Our target is a SET domain-containing protein-lysine N-methyltransferase from Anaerolineales: MIHPATELRYISPSIGFGVFATALIPQGTIVYVQDALEIVLPADHPLLTADIYQPILDKYSTVEKDGSRLLSWDIARYVNHSCQSNALSTGYGFEIAVRDIQPGEEITDDYGLFNLPYDMPCACGHPACRGSVRPSDFTALIQQWDTHLNAALAKLNSRQQPLWRYLDEETQTAVTNDLSSGDYRSVQALRH

We start from this 63-residue minibinder: QRRFVEELKEFLEEFFREFRDKNPDRRPSGPSGRRGRPNLSEEEEEDFDKAFFFLLLYLRLEQ

The binder lays two helices and their connecting loop across the site. The first helix meets target Ile52, Tyr53 and Ile56. The second runs from target Tyr10 and Phe17, past Arg77, to a hydrophobic patch around Ile39. Every structure and outcome we will discuss comes from computation, and none has been measured at the bench.

## Mutant 1: E45W, F48L, E62D

Together, E45W, F48L and E62D leave predicted binding about the same. The tryptophan spreads over target Pro13, Ile15 and Gly16, but the leucine gives up target Lys59 and Tyr60, and the shorter aspartate loses a hydrogen bond to target His45. Gains and losses may cancel, and we keep the starting design.

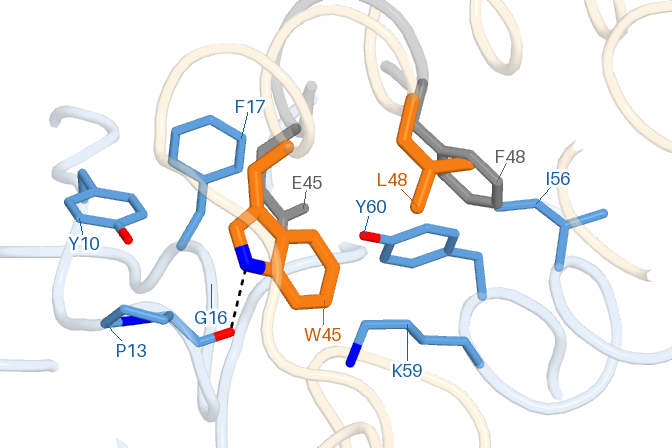
E45W and F48L near target Pro13, Phe17, Ile56 and Tyr60, with old side chains gray, new ones orange and target residues blue. The close-ups each come from a single predicted structure, whose polar contacts are dashed; a bond that most other predictions lack is treated as absent in the text.

## Mutant 2: G30P, P31L, S32N

The loop substitutions G30P, P31L and S32N are predicted to strengthen binding, and all three carry forward. Binder Pro31 has no steady partner, whereas leucine there rests against target Tyr111 and Met120. The other two new residues only graze the target. The added hydrophobic contact is a plausible cause, though proline replacing glycine may also stiffen the loop.

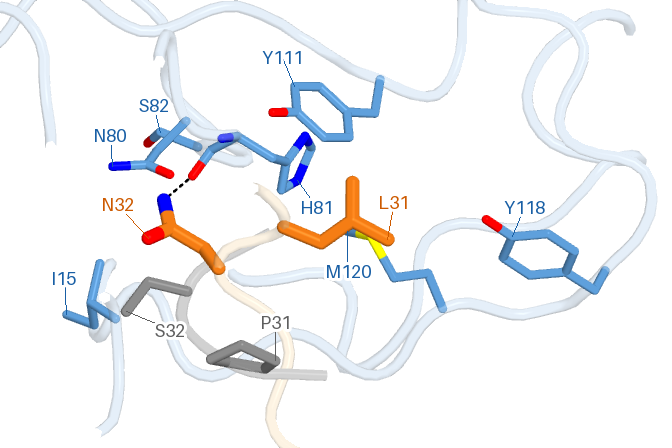
S32N and P31L near target Asn80, His81, Tyr111 and Met120.

## Mutant 3: R26Y, F53Q

With R26Y and F53Q, the mutant outperforms the best design so far in silico and replaces it. Neither old side chain has a steady contact. Now the tyrosine lies against target Pro55, while the glutamine brushes target Trp73 and Arg77. Aromatic rings pair well with proline, but we cannot separate the two substitutions.

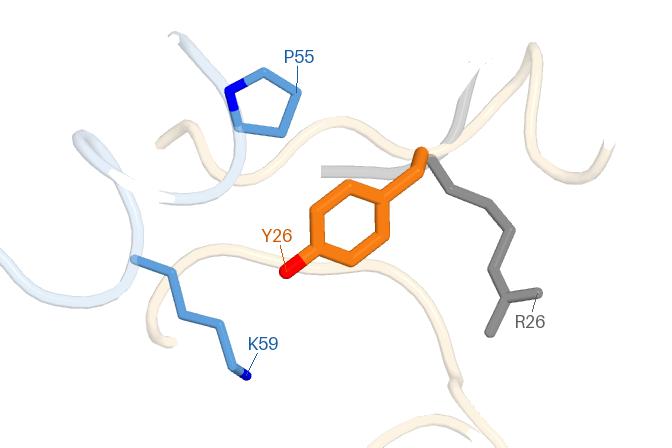
R26Y beside target Pro55 and Lys59.

## Mutant 4: G33F, L40M

Next come G33F and L40M, which make no clear difference in silico and are dropped. The phenylalanine reaches target Tyr111, which the glycine does not, and the methionine's backbone hydrogen-bonds to target Tyr10 and Pro13, which the leucine only skims. Extra contacts, then, need not improve a design.

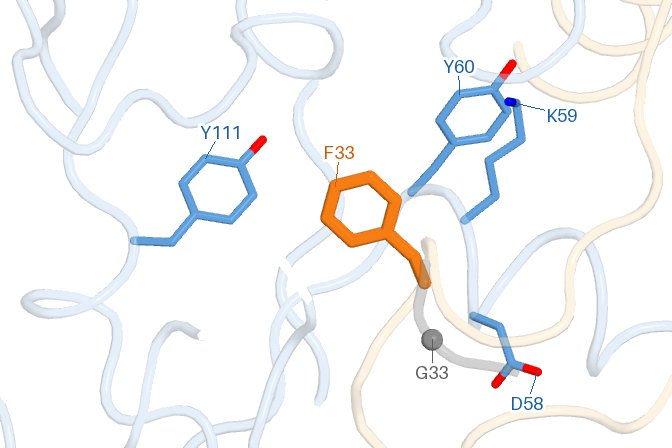
G33F near target Lys59 and Tyr111, with the old binder laid onto the new pose.

## Mutant 5: L40I, E42L, E45D

Combining L40I, E42L and E45D is predicted to weaken binding greatly, so we discard them. The mutant cannot be placed reliably, leaving only the old contacts to reason from. Binder Leu40 and Glu42 lie by target Tyr10, while binder Glu45 touches target Phe17 and forms a salt bridge with target Lys59. Disturbing all three may unsettle the start of the second helix.

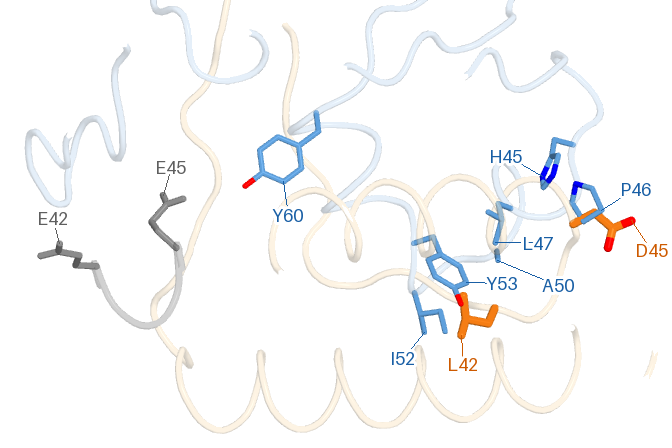
E45D and E42L, with the mutant laid onto the earlier design's pose and target His45, Leu47, Ile52 and Tyr53 drawn.

## Mutant 6: F16L, L40Q, F52Y

The mutant carrying F16L, L40Q and F52Y is expected to be a stronger binder, and it becomes the best design so far. Binder Tyr52 keeps the ring's contacts with target Ile56, Tyr60, Leu71 and Arg77, and adds a hydrogen bond to the backbone of target Ser72. A hydroxyl seems to suit this pocket's polar edge. Binder Gln40 also gains a backbone hydrogen bond to target Tyr10, while the smaller Leu16 lets go of target Ile56. The credit belongs to the set.

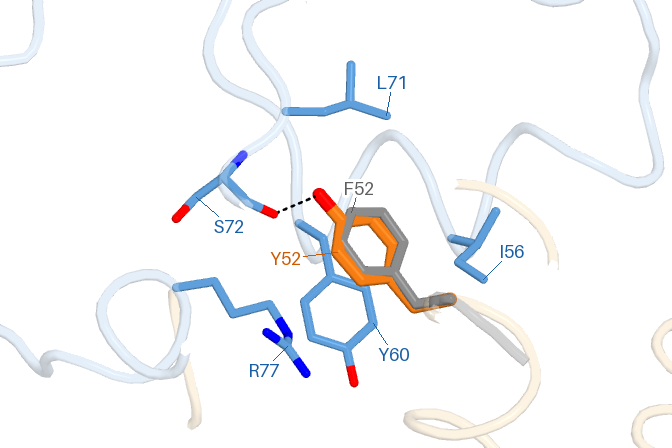
F52Y among target Ile56, Tyr60, Leu71, Ser72 and Arg77.

## Mutant 7: Y26D, E42F

Introduce Y26D and E42F, and the design underperforms in silico, so neither stays. Binder Tyr26 by now only grazes target Lys59, and aspartate loses even that. The phenylalanine meets target Tyr10 and Phe17 just as the glutamate does, but binder Glu46 loses its contact with target Phe17. Perhaps the new ring crowds its neighbor.

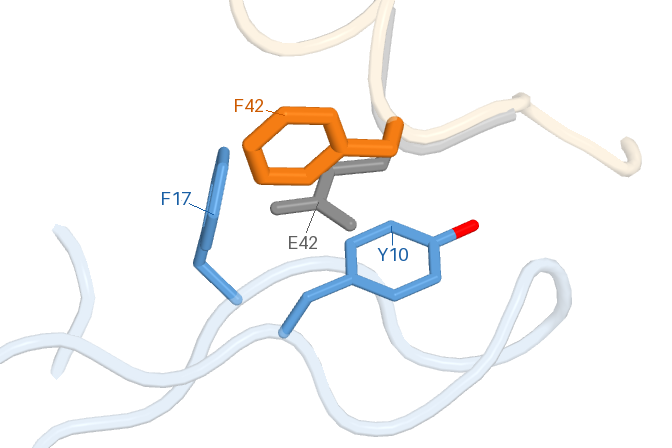
E42F beside target Tyr10 and Phe17.

## Mutant 8: R35F, E46R

R35F and E46R are predicted to strengthen binding, and we keep both. The partners are unchanged: binder position 35 sits on target Pro121, and position 46 on target Phe17. Phenylalanine may fit the proline better, and arginine can stack on an aromatic ring, but the contacts alone do not explain the gain.

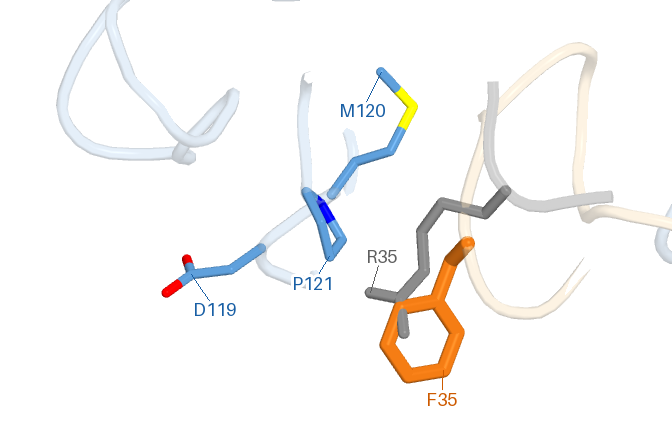
R35F near target Asp119, Met120 and Pro121.

## Mutant 9: K9R, Y52V, L59F

With K9R, Y52V and L59F, we expect a much weaker binder, and the set is rejected. Binder positions 9 and 59 keep their partners. Valine at 52, however, loses both target Leu71 and the hydrogen bond to target Ser72. An underfilled pocket is the likeliest explanation, although the bulkier binder Phe59 could contribute.

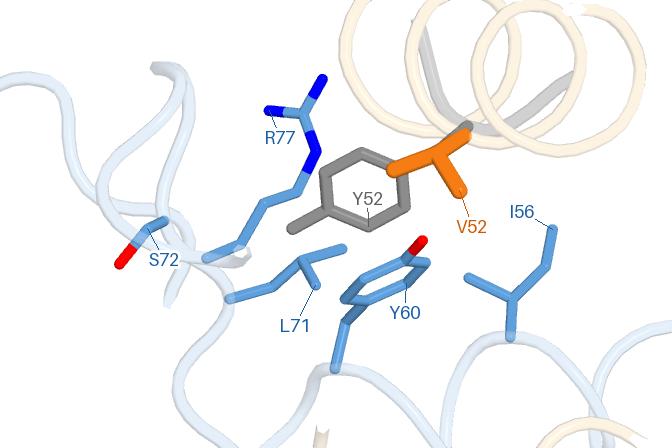
Y52V among target Ile56, Tyr60, Leu71, Ser72 and Arg77.

## Mutant 10: S41P, R60K

After S41P and R60K, predicted binding is essentially level, and the best design so far stands. Proline, like serine, only brushes target Tyr10. Lysine, also long and positive, reproduces arginine's hydrogen bond to the backbone of target Leu37 and its contact with target Ile39.

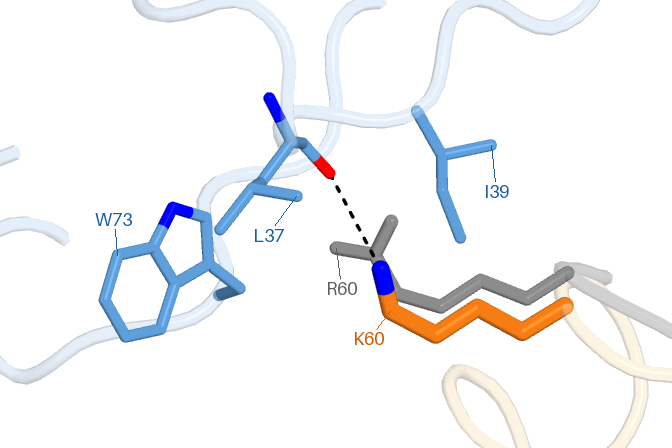
R60K near target Leu37, Ile39 and Trp73.

## Mutant 11: S41F, D49I

The pair S41F and D49I underperforms by a wide margin in silico and is set aside. No trustworthy pose emerges. Beforehand, binder Ser41 hardly meets the target, whereas binder Asp49 forms a salt bridge with target Arg77 and a hydrogen bond with target Tyr78. An isoleucine side chain can make neither, so I suspect D49I, though it is not tested alone.

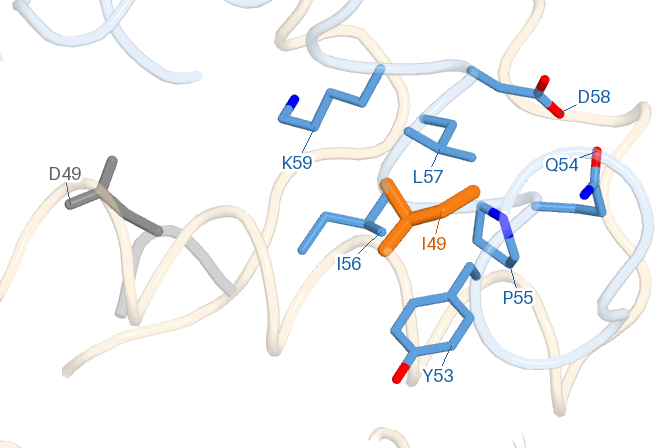
D49I, with the mutant laid onto the earlier design's pose and target Tyr53 through Lys59 drawn.

## Mutant 12: K9E, R37Y, R46L

K9E, R37Y and R46L are predicted to weaken binding, and we leave them behind. The tyrosine settles on target Lys59, where the arginine skims target Pro13 and Ser14, and the leucine retains target Phe17. Elsewhere, binder Pro28 comes off target Pro55 and Lys59, and binder Glu13 loses its hydrogen bond to target Tyr53, which position 9 still grazes. These indirect losses may outweigh the new contacts.

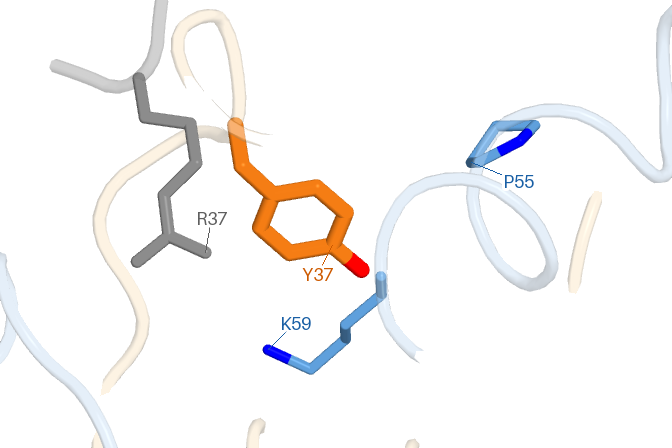
R37Y near target Pro55 and Lys59, with the old binder laid onto the new pose.

## Mutant 13: N32H, R34S, Q40R

A mutant with N32H, R34S and Q40R is expected to bind about equally well, and is not kept. Histidine makes fuller contact with target Tyr111, but serine gives up target Ile15 and Asn80. Binder Arg40 hydrogen-bonds to the backbone of target Pro13 and Ser14, yet brings its positive charge near target Lys59. This looks like an even trade.

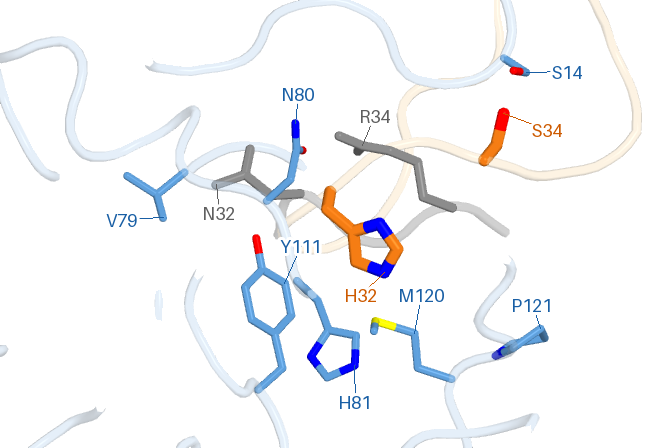
N32H and R34S near target Ser14, Asn80 and Tyr111.

## Mutant 14: R37K, R60T

R37K and R60T bring no real change in silico, so both arginines remain. The lysine loses only glancing contacts. The threonine loses the hydrogen bond to target Leu37 and scarcely reaches target Ile39, which suggests that these contacts from binder position 60 are dispensable.

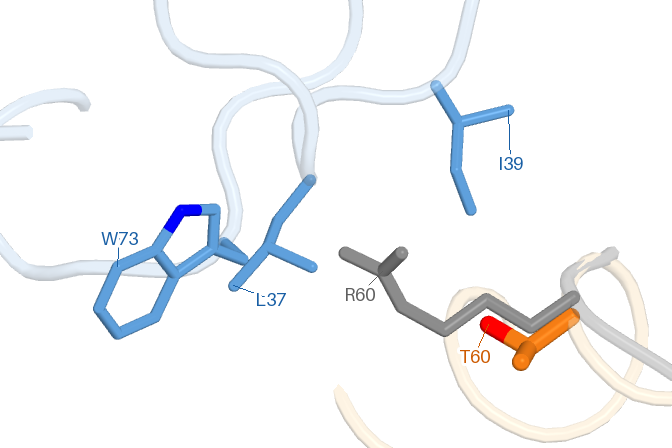
R60T near target Leu37, Ile39 and Trp73.

## Mutant 15: R20Y, N32G

Given R20Y and N32G, the mutant outperforms the best design so far in silico, and we adopt both. Before and after, these positions only skim the target, near its Ile52 and Asn80 respectively. But binder Leu31 gains a backbone hydrogen bond to target Tyr111, and binder Pro38 and Gln40 settle against target Ser14 and Pro13. Glycine's flexibility may let the loop seat more closely.

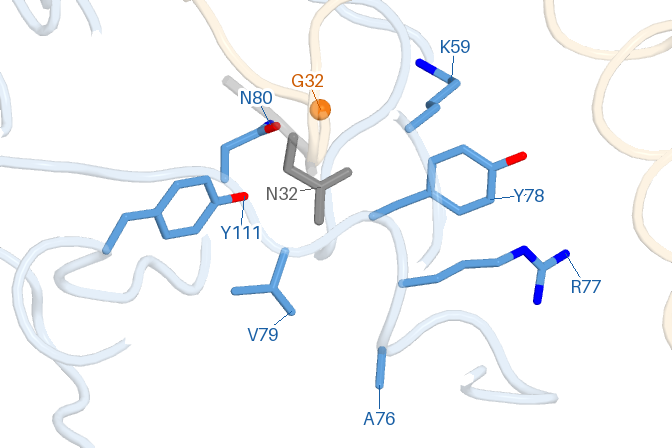
N32G near target Lys59, Asn80 and Tyr111.

## Mutant 16: Q40M, E62V

Q40M with E62V is predicted to weaken binding, and neither is retained. Methionine preserves the backbone hydrogen bonds to target Tyr10 and Pro13, but lacks the amide that bonds to target Ile15 and Lys59. Binder Leu31 loses its backbone hydrogen bonds too. Valine drops the bond to target His45, but that loss is tolerated in mutant 1, so the glutamine probably matters more.

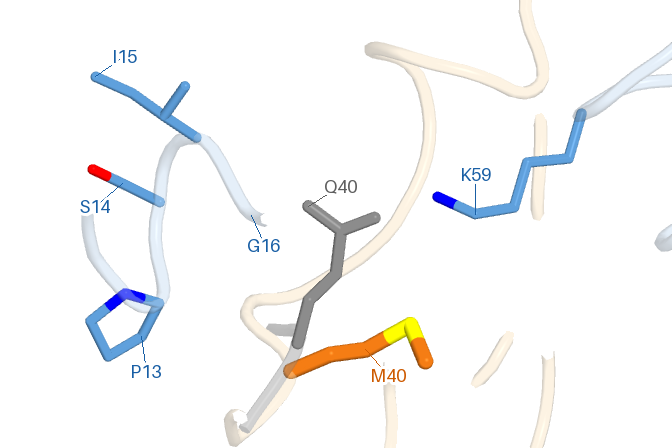
Q40M among target Pro13, Ser14, Ile15, Gly16 and Lys59.

## The design and its lessons

The overall best is mutant 15, expected to be a far stronger binder than the starting design: QRRFVEELKEFLEEFLREFYDKNPDYRPSPLGGRFGRPNQSEEEERDFDKAYQFLLLYLRLEQ

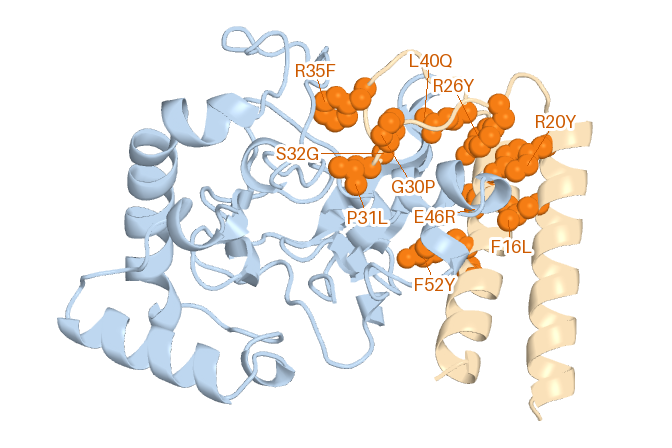
The final complex, with the target pale blue, the binder pale orange and side chains that differ from the start as orange spheres.

So what does this target want? Remembering that the substitutions come in groups, we can say that the predictions favor a second helix built around binder Tyr52, whose ring fills the pocket by target Tyr60, and binder Asp49, which pairs with target Arg77. Around them, binder Leu16, Phe48, Leu56 and Leu59 cover hydrophobic surface.

In the loop, the predictions favor leucine at binder position 31 against target Tyr111, a flexible glycine at 32, phenylalanine at 35 on target Pro121, and a hydrogen-bonding glutamine at 40. Binder position 60 appears tolerant. They disfavor combinations that shrink the aromatic at 52, put a hydrophobic residue at 49, or replace the glutamate at 42 with a nonpolar side chain.